Designing a minibinder against a putative nickel-responsive regulator

Our target is a putative nickel-responsive regulator from Halomonas, possibly just one domain of it.

The target sequence is: MQRVTVTLDQELLAEVDTLMHERGYQNRSEAIRDLTRSGLKQVREEAAPDAPCMGALVYVYDHAARELSKRLTRHSHDHHHLMLSTLHVHINHDSCLEVALLKGQGSALKQFAAEVISSRSVRHGQLMLIPSDEDA

The starting binder is: GYDFYDLRRLLRRGFREGDLEAAALAAAALLFYGEPDISDEQYRAFKRLVDYLEKKYGDKDEDYREIIRLAKELLRKIEERRQ

Predicted starting complex, target first:
């Protein structure tokens, strides 16, 4: 681990200290490292051009058969051009797992995933964007 | 090698432990298990998912290594059927 000295104003340090206590960081260095990683990730994502990619959307939802099924069918219909395949698995009496393999522009996949995950009955939703080997 | 019931067990384990990436890989393998009419796009998507998770976790997690091995075996069987 390399040591670096930076100068930060008092107001910024107070905000870091507040966040440190809210999130339970042990010290300022830990908080600053986490915030810096998050900021760098955001800068990379904002700078990257929107590009064709593949994705996997995984989510768990409560078995509210008829109404949830109608909403998921409508979302799938509106975005069917993104859909390669879906797998539906009963986890238990009350919960289902669905995996959707997707293709399309990265922004379109993120928007579709956000619409699905924001549904009231959906839990544990995650989109994995699969980087193109051509970008490496 | 693992069969359909082994993949379901690994799926439930991934979900129970909160490892949604392992669950996604196991579910994708189940999706294509024994499927005769998989499209070229579906095959490429499945292969990309396997390659991505192998690169990310292949050396770091023995459970991922085992799921990836099973998924690669399934890919090989799919390739043989498609000729």
């Amino acid at each position: 681990m390399q040591r670096v000295t930076v100068t930060l104003d008092q107001e910024l340090l107070a905000e870091v200290d507040t966040l440190m206590h809210e999130r339970g960081y042990q010290n300022r260095s830990e908080a600053i490292r986490d915030l810096t990683r998050s900021g760098l990730k955001q800068v990379r994502e904002e700078a990257a051009p929107d590009a064709p990619c593949m994705g996997a959307l995984v989510y768990v939802y409560d078995h509210a058969a008829r109404e949830l099924s109608k909403r998921l069918t409508r979302h799938s219909h509106d975005h069917h051009h993104l859909m390669l395949s879906t797998l539906h698995v009963h986890i238990n009496h009350d919960s289902c797992l669905e995996v959707a393999l997707l293709k399309g522009q990265g922004s379109a996949l993120k928007q579709f995933a956000a619409e699905v995950i924001s549904s009231r009955s959906v839990r544990h939703g995650q989109l994995m964007l699969i980087p193109s080997d051509e970008d490496a | 090698g693992y069969d359909f019931y082994d993949l379901r067990r690994l799926l439930r384990r991934g979900f129970r432990e909160g490892d949604l990436e392992a669950a996604a890989l196991a579910a994708a393998a189940l999706l294509f298990y024994g499927e005769p009419d998989i499209s070229d796009e579906q095959y490429r998507a499945f292969k990309r998912l396997v390659d991505y998770l192998e690169k990310k976790y292949g050396d770091k997690d023995e459970d991922y290594r085992e799921i990836i091995r099973l998924a690669k075996e399934l890919l090989r069987k799919i390739e043989e059927r498609r000729q």

The structures here are models, so every effect on binding is a prediction, not a measurement.

We begin with Leu20Pro + Glu41Tyr + Arg48Ser in the binder, a predicted loss. Neither the start nor this variant settles reliably on the target, so we have no contacts to compare. Proline may disturb helix 2, but we cannot single it out. The start remains the running best.

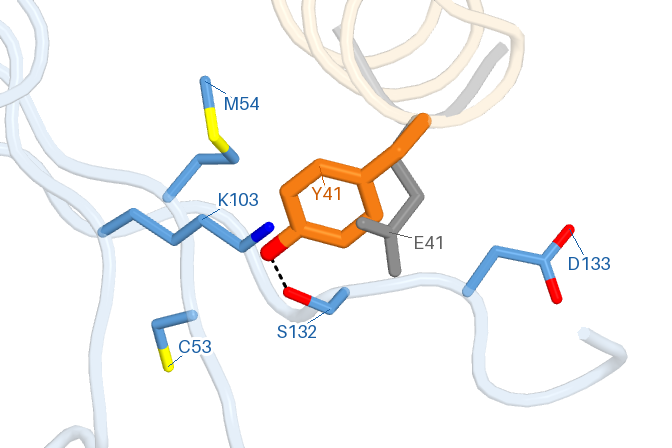
Glu41Tyr near target Met54 and Lys103, with the old binder laid onto the new pose; in close-ups, old side chains are gray, new ones orange and target residues blue. The close-ups each come from a single predicted structure, whose polar contacts are dashed; the description keeps to bonds found in a majority of the models.

With Leu31Met, the modelled interface improves, and this becomes the running best. The binder now has a credible placement, with Met31 of helix 2 lying against target Ser85, Thr86, Leu87, Val99 and Leu101. Methionine is nonpolar like leucine, but unbranched and more flexible, which probably lets it mould to these strands.

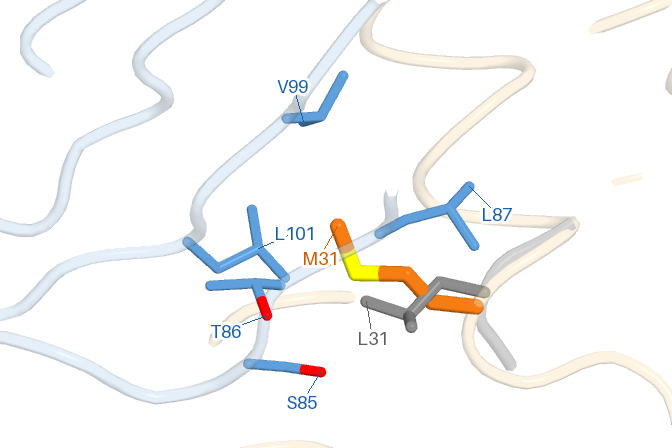
Leu31Met with target Ser85, Thr86, Leu87, Val99 and Leu101.

Arg8Gln, in helix 1, is predicted to be tolerated. The arginine only grazes target His90, and glutamine finds no lasting partner. Binder Phe32 also slips off target Ser85. Apparently little depends on the arginine at this stage, but with nothing gained we keep it.

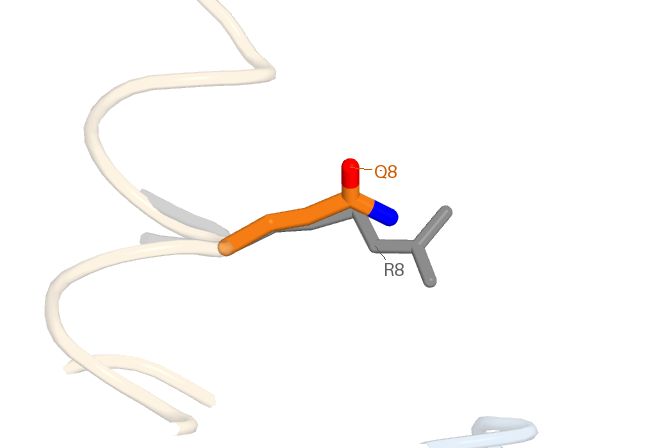
Arg8Gln, with the old binder laid onto the new pose and no target residue near enough to draw.

Next comes Arg12Val + Leu20Tyr, which is predicted to bind more tightly. Arg12 brushes target His90 and Ile91, while valine brushes only Ile91. Leu20 rests on target Gln126, and the larger tyrosine also reaches Val58. Binder Arg8 now hydrogen bonds to the His90 backbone. Broader coverage by the ring may help, though the substitutions are not tested separately. Both enter the running best.

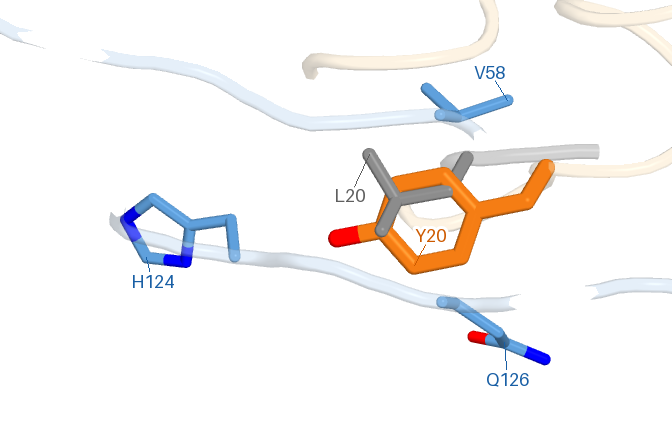
Leu20Tyr with target Val58, His124 and Gln126.

Leu11Val + Leu30His leaves predicted binding about level. Leu11 sits against target Val89 and Leu97, whereas the shorter valine only skims Leu87 and Leu97. His30 meets target Leu87 as leucine does. Binder Arg8 loses its backbone bond and Leu49 leaves target Ile130, but Val12 settles against target Ile91 and Arg16 bonds to that residue's backbone. These shifts may cancel, and neither substitution is kept.

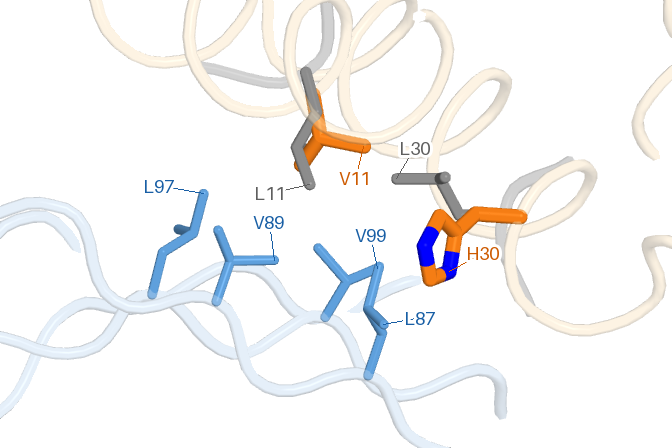
Leu11Val + Leu30His with target Leu87, Val89, Leu97 and Val99.

Glu21Val is predicted to be neutral too. Both side chains lean on target Met128, suggesting that this contact needs no charge. Binder Tyr20 loses touch with target Val58, and the running best stands.

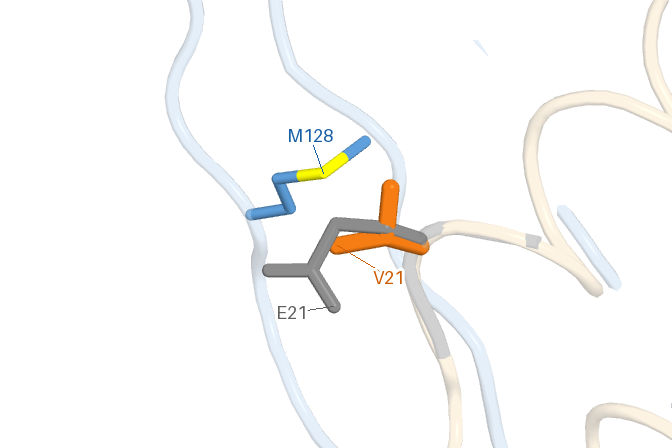
Glu21Val beside target Met128.

What about Met31Asn? It is a poorer predicted binder. Asparagine hydrogen bonds to target Ser85 but gives up methionine's packing across the strands, and binder Phe32 comes away from Ser85. A short polar group seems a poor exchange for covering Leu87, Val99 and Leu101, so methionine stays.

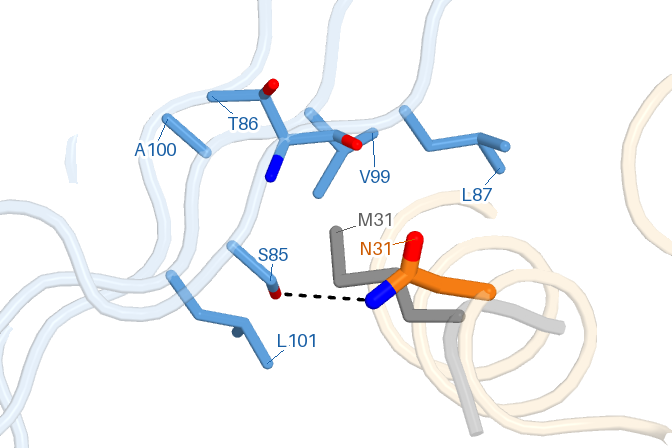
Met31Asn with target Ser85, Thr86, Leu87, Val99 and Leu101.

With Met31Gln + Leu49Ile, the modelled interface deteriorates. Glutamine lies along target Ser85, Thr86 and Leu87, bonding to Ser85 and the Thr86 backbone, yet it misses Val99 and Leu101. In helix 3, Ile49 keeps leucine's contact with target Ile130 but not Met54. Binder Ala24 gains a contact, while Leu11, Tyr20 and Phe32 lose some. Either substitution could be responsible, though the pattern echoes asparagine: new hydrogen bonds, less nonpolar coverage. We keep neither.

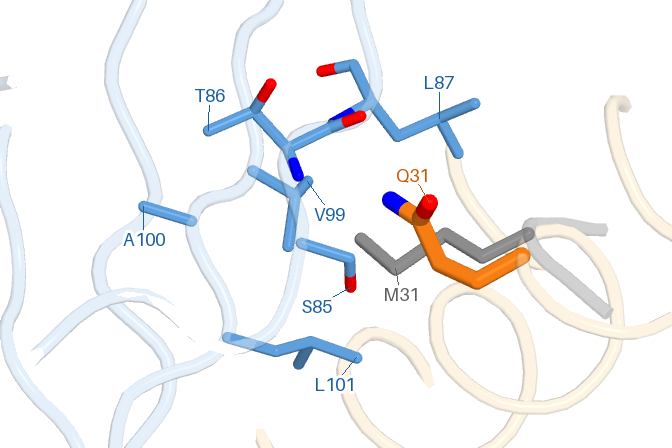
Met31Gln with target Ser85, Thr86, Leu87, Val99 and Leu101.

Ala28Met + Leu30Phe gives a large predicted loss. In the running best, Ala28 just reaches target Leu101 and Leu30 rests on Leu87. With both enlarged, the binder has no dependable placement. Crowding along helix 2 is plausible, but we cannot say at which position, and the pair is dropped.

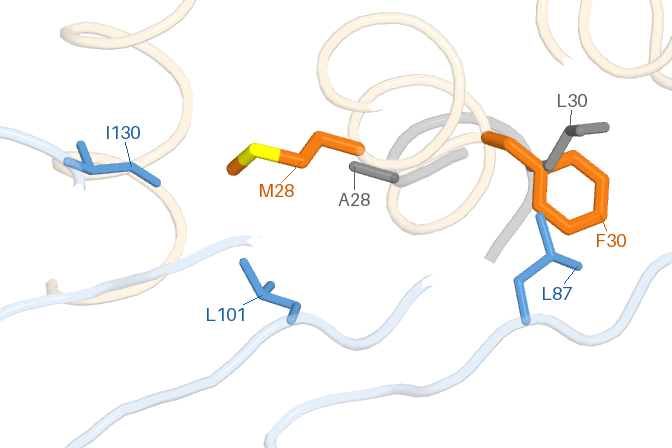
Ala28Met + Leu30Phe with target Leu87, Leu101 and Ile130.

Ala27Gly is predicted to be advantageous, and we carry it forward. Alanine presses on target Val99, while glycine only lightly meets Leu87 and Val99. The new packing appears elsewhere: binder Phe15 reaches target Val58 and Tyr59, and Met31 reaches Ala100. Glycine usually costs a helix some stability, but removing the methyl group may let this one sit closer.

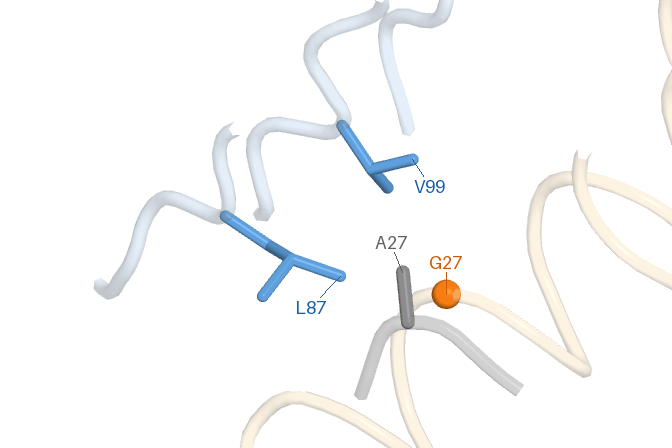
Ala27Gly with target Leu87 and Val99.

For Tyr20Arg + Ala45Met + Tyr52Gln, the predicted loss is large. In the running best, Tyr20 contacts target Gln126, Ala45 contacts Met54, and Tyr52 covers Ile130 and Pro131. The variant cannot be placed reliably and is set aside. Losing the rings could matter, as could forcing methionine into an alanine's space.

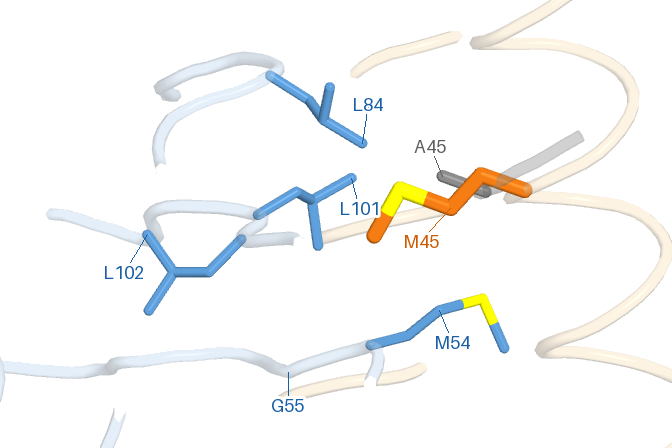
Ala45Met with target Met54, Leu84 and Leu101.

Ala28Gly makes little predicted difference. Alanine's faint contact with target Leu101 disappears, as does a close approach between the like charges of binder Arg44 and target Lys103. Glycine is evidently not a general remedy along this helix, and we keep Ala28.

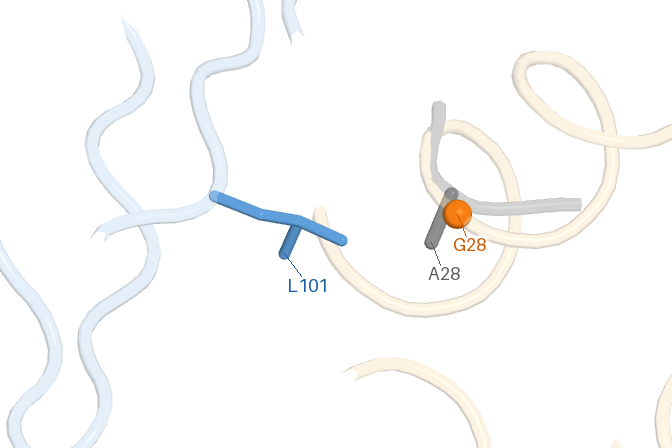
Ala28Gly beside target Leu101.

Now Phe15Leu + Tyr20Val + Phe32Lys, which is predicted to bind far more weakly. Phe15 normally spans target Val58, Tyr59, Val60, Leu97 and His124, Tyr20 meets Gln126, and Phe32 covers Ser85 and Leu101. Without these rings, no convincing complex emerges. Lost surface and a charge near Leu101 are both possible causes, and the aromatics stay.

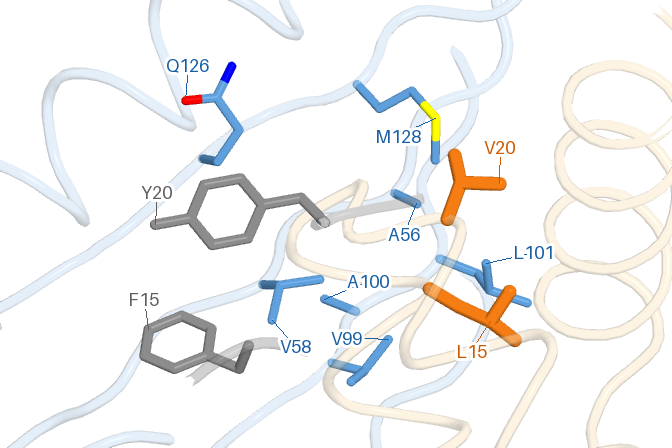
Phe15Leu + Tyr20Val near target Val58, Val99, Gln126 and Met128, with the variant laid onto the earlier design's pose.

Gln42Trp, in helix 3, is predicted to be very damaging. Glutamine hydrogen bonds to the backbone of target Leu84. Tryptophan trades that bond for contact with Leu101, while binder Phe32 loses Leu101 and Phe15 loses target Tyr59. The bulky ring probably displaces a useful neighbour as well as removing a polar anchor. We retain Gln42.

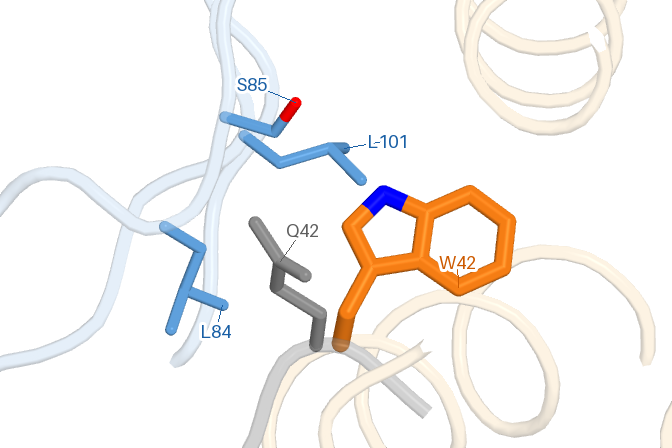
Gln42Trp with target Leu84, Ser85 and Leu101.

Leu49Tyr produces a large predicted loss. Leucine fits against target Met54 and Ile130, but with tyrosine the binder's position becomes uncertain. A longer, rigid side chain with a polar tip may not fit this nonpolar spot, so leucine stays.

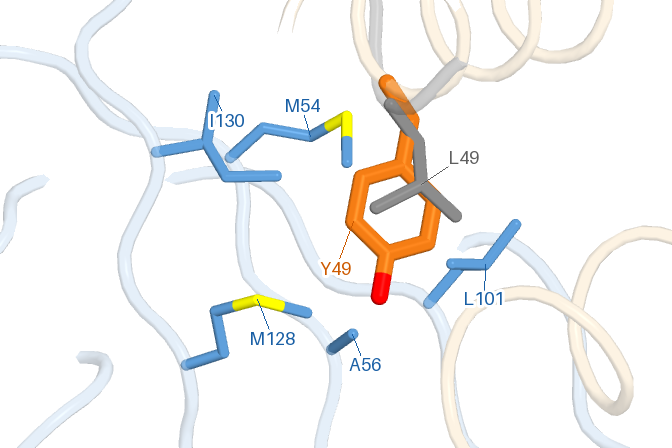
Leu49Tyr near target Met54, Met128 and Ile130, with the variant laid onto the earlier design's pose.

Gly18Ala + Arg48Met is predicted to be tolerated. Position 18, in a loop, stays clear of the target either way. Arg48 lies on target Met54 and Ile130 and bonds to the Pro131 backbone; methionine keeps Met54 and adds Ser132, without that bond. Elsewhere, gains such as binder Leu49 and Tyr52 reaching target Met128 may offset losses at Arg8, Phe15 and Leu49. The running best is unchanged.

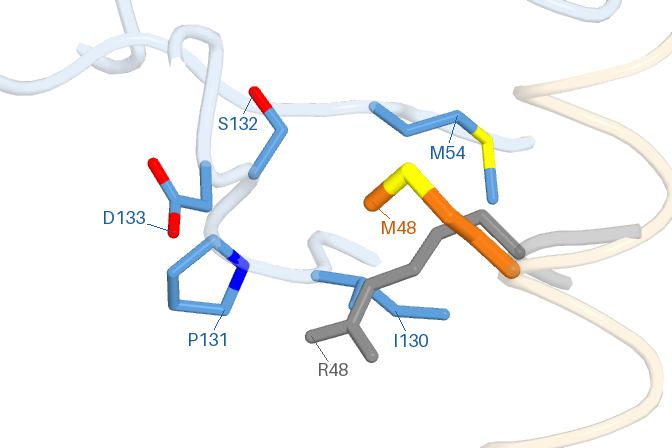
Arg48Met with target Met54, Ile130, Pro131 and Ser132.

Leu11Phe + Glu17Asn + Glu21Asp is a better predicted binder and becomes the running best. Phenylalanine keeps leucine's contacts with target Val89, Leu97 and Val99 and extends to Leu87 and Glu98. Position 17 remains off the target, and Asp21 still meets target Met128. Binder Ala28 and Leu49 gain contacts, while Phe15 and Met31 shed some. The ring filling a nonpolar patch is an appealing explanation, but it is not tested alone.

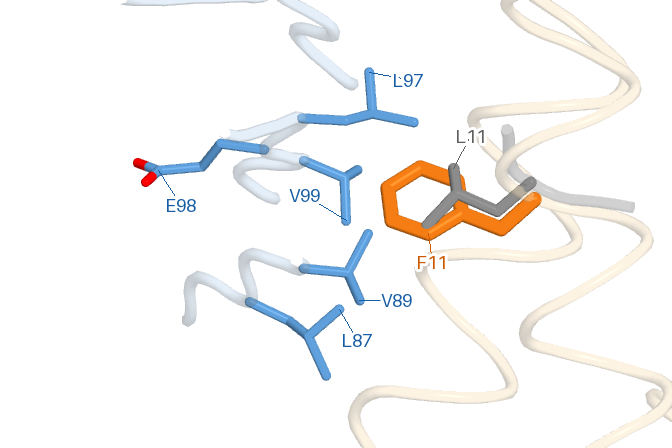
Leu11Phe with target Leu87, Val89, Leu97, Glu98 and Val99.

Leu53Tyr + Leu70Phe + Leu74Ala brings a predicted gain, and we keep them all. Leu53 sits on target Met128, whereas tyrosine merely skims Met128 and Ile130. Positions 70 and 74, in helix 4, have no lasting target contact before or after. Binder Tyr20 takes up Met128 as Asp21 and Leu49 leave it, and Tyr52 meets target Pro131. These contacts do not clearly explain the gain.

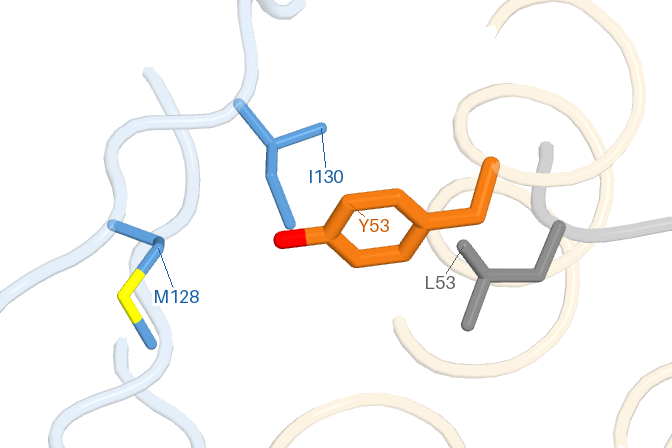
Leu53Tyr with target Met128 and Ile130.

That variant is the overall best, a far better predicted binder than the start, with a confidently modelled interface. It carries Leu11Phe + Arg12Val + Glu17Asn + Leu20Tyr + Glu21Asp + Ala27Gly + Leu31Met + Leu53Tyr + Leu70Phe + Leu74Ala.

Its sequence is: GYDFYDLRRLFVRGFRNGDYDAAALAGAALMFYGEPDISDEQYRAFKRLVDYYEKKYGDKDEDYREIIRFAKEALRKIEERRQ

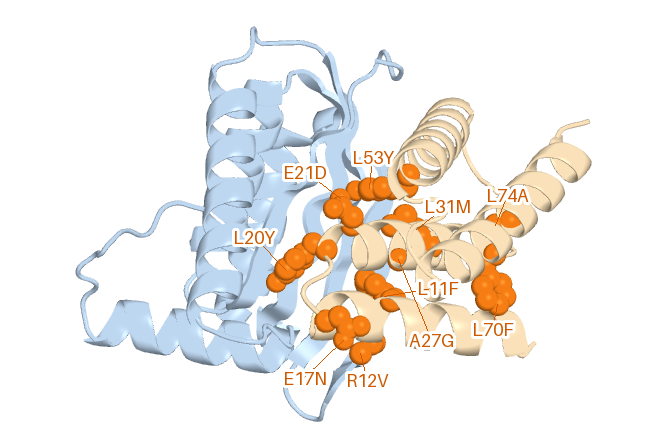
The whole final complex, with the target pale blue, the binder pale orange and side chains that differ from the start as orange spheres.

So what does this target want? The predictions favor nonpolar coverage of its strands, especially Leu87, Val89, Leu97, Val99 and Leu101. The clearest lessons, from single substitutions, are a flexible methionine at binder position 31, glycine at 27, glutamine at 42 to bond to the target's Leu84 backbone, and leucine at 49 against target Ile130.

With less direct evidence, they favor aromatic rings at binder positions 11, 15, 20, 32 and 52, and small residues at 28 and 45. Polar anchors complete the model: binder Arg8, Arg16 and Arg48 bond to the target backbone at His90, Ile91 and Pro131, and Glu41 forms a salt bridge with target Lys103. Positions 8, 21 and 48 appear forgiving.

The predictions argue against polar amides at binder position 31, bulky rings at 42 or 49, enlarging 28 and 30 together, and stripping several interface aromatics at once. On this modelled surface, size has to match the space, and a new hydrogen bond need not repay lost packing.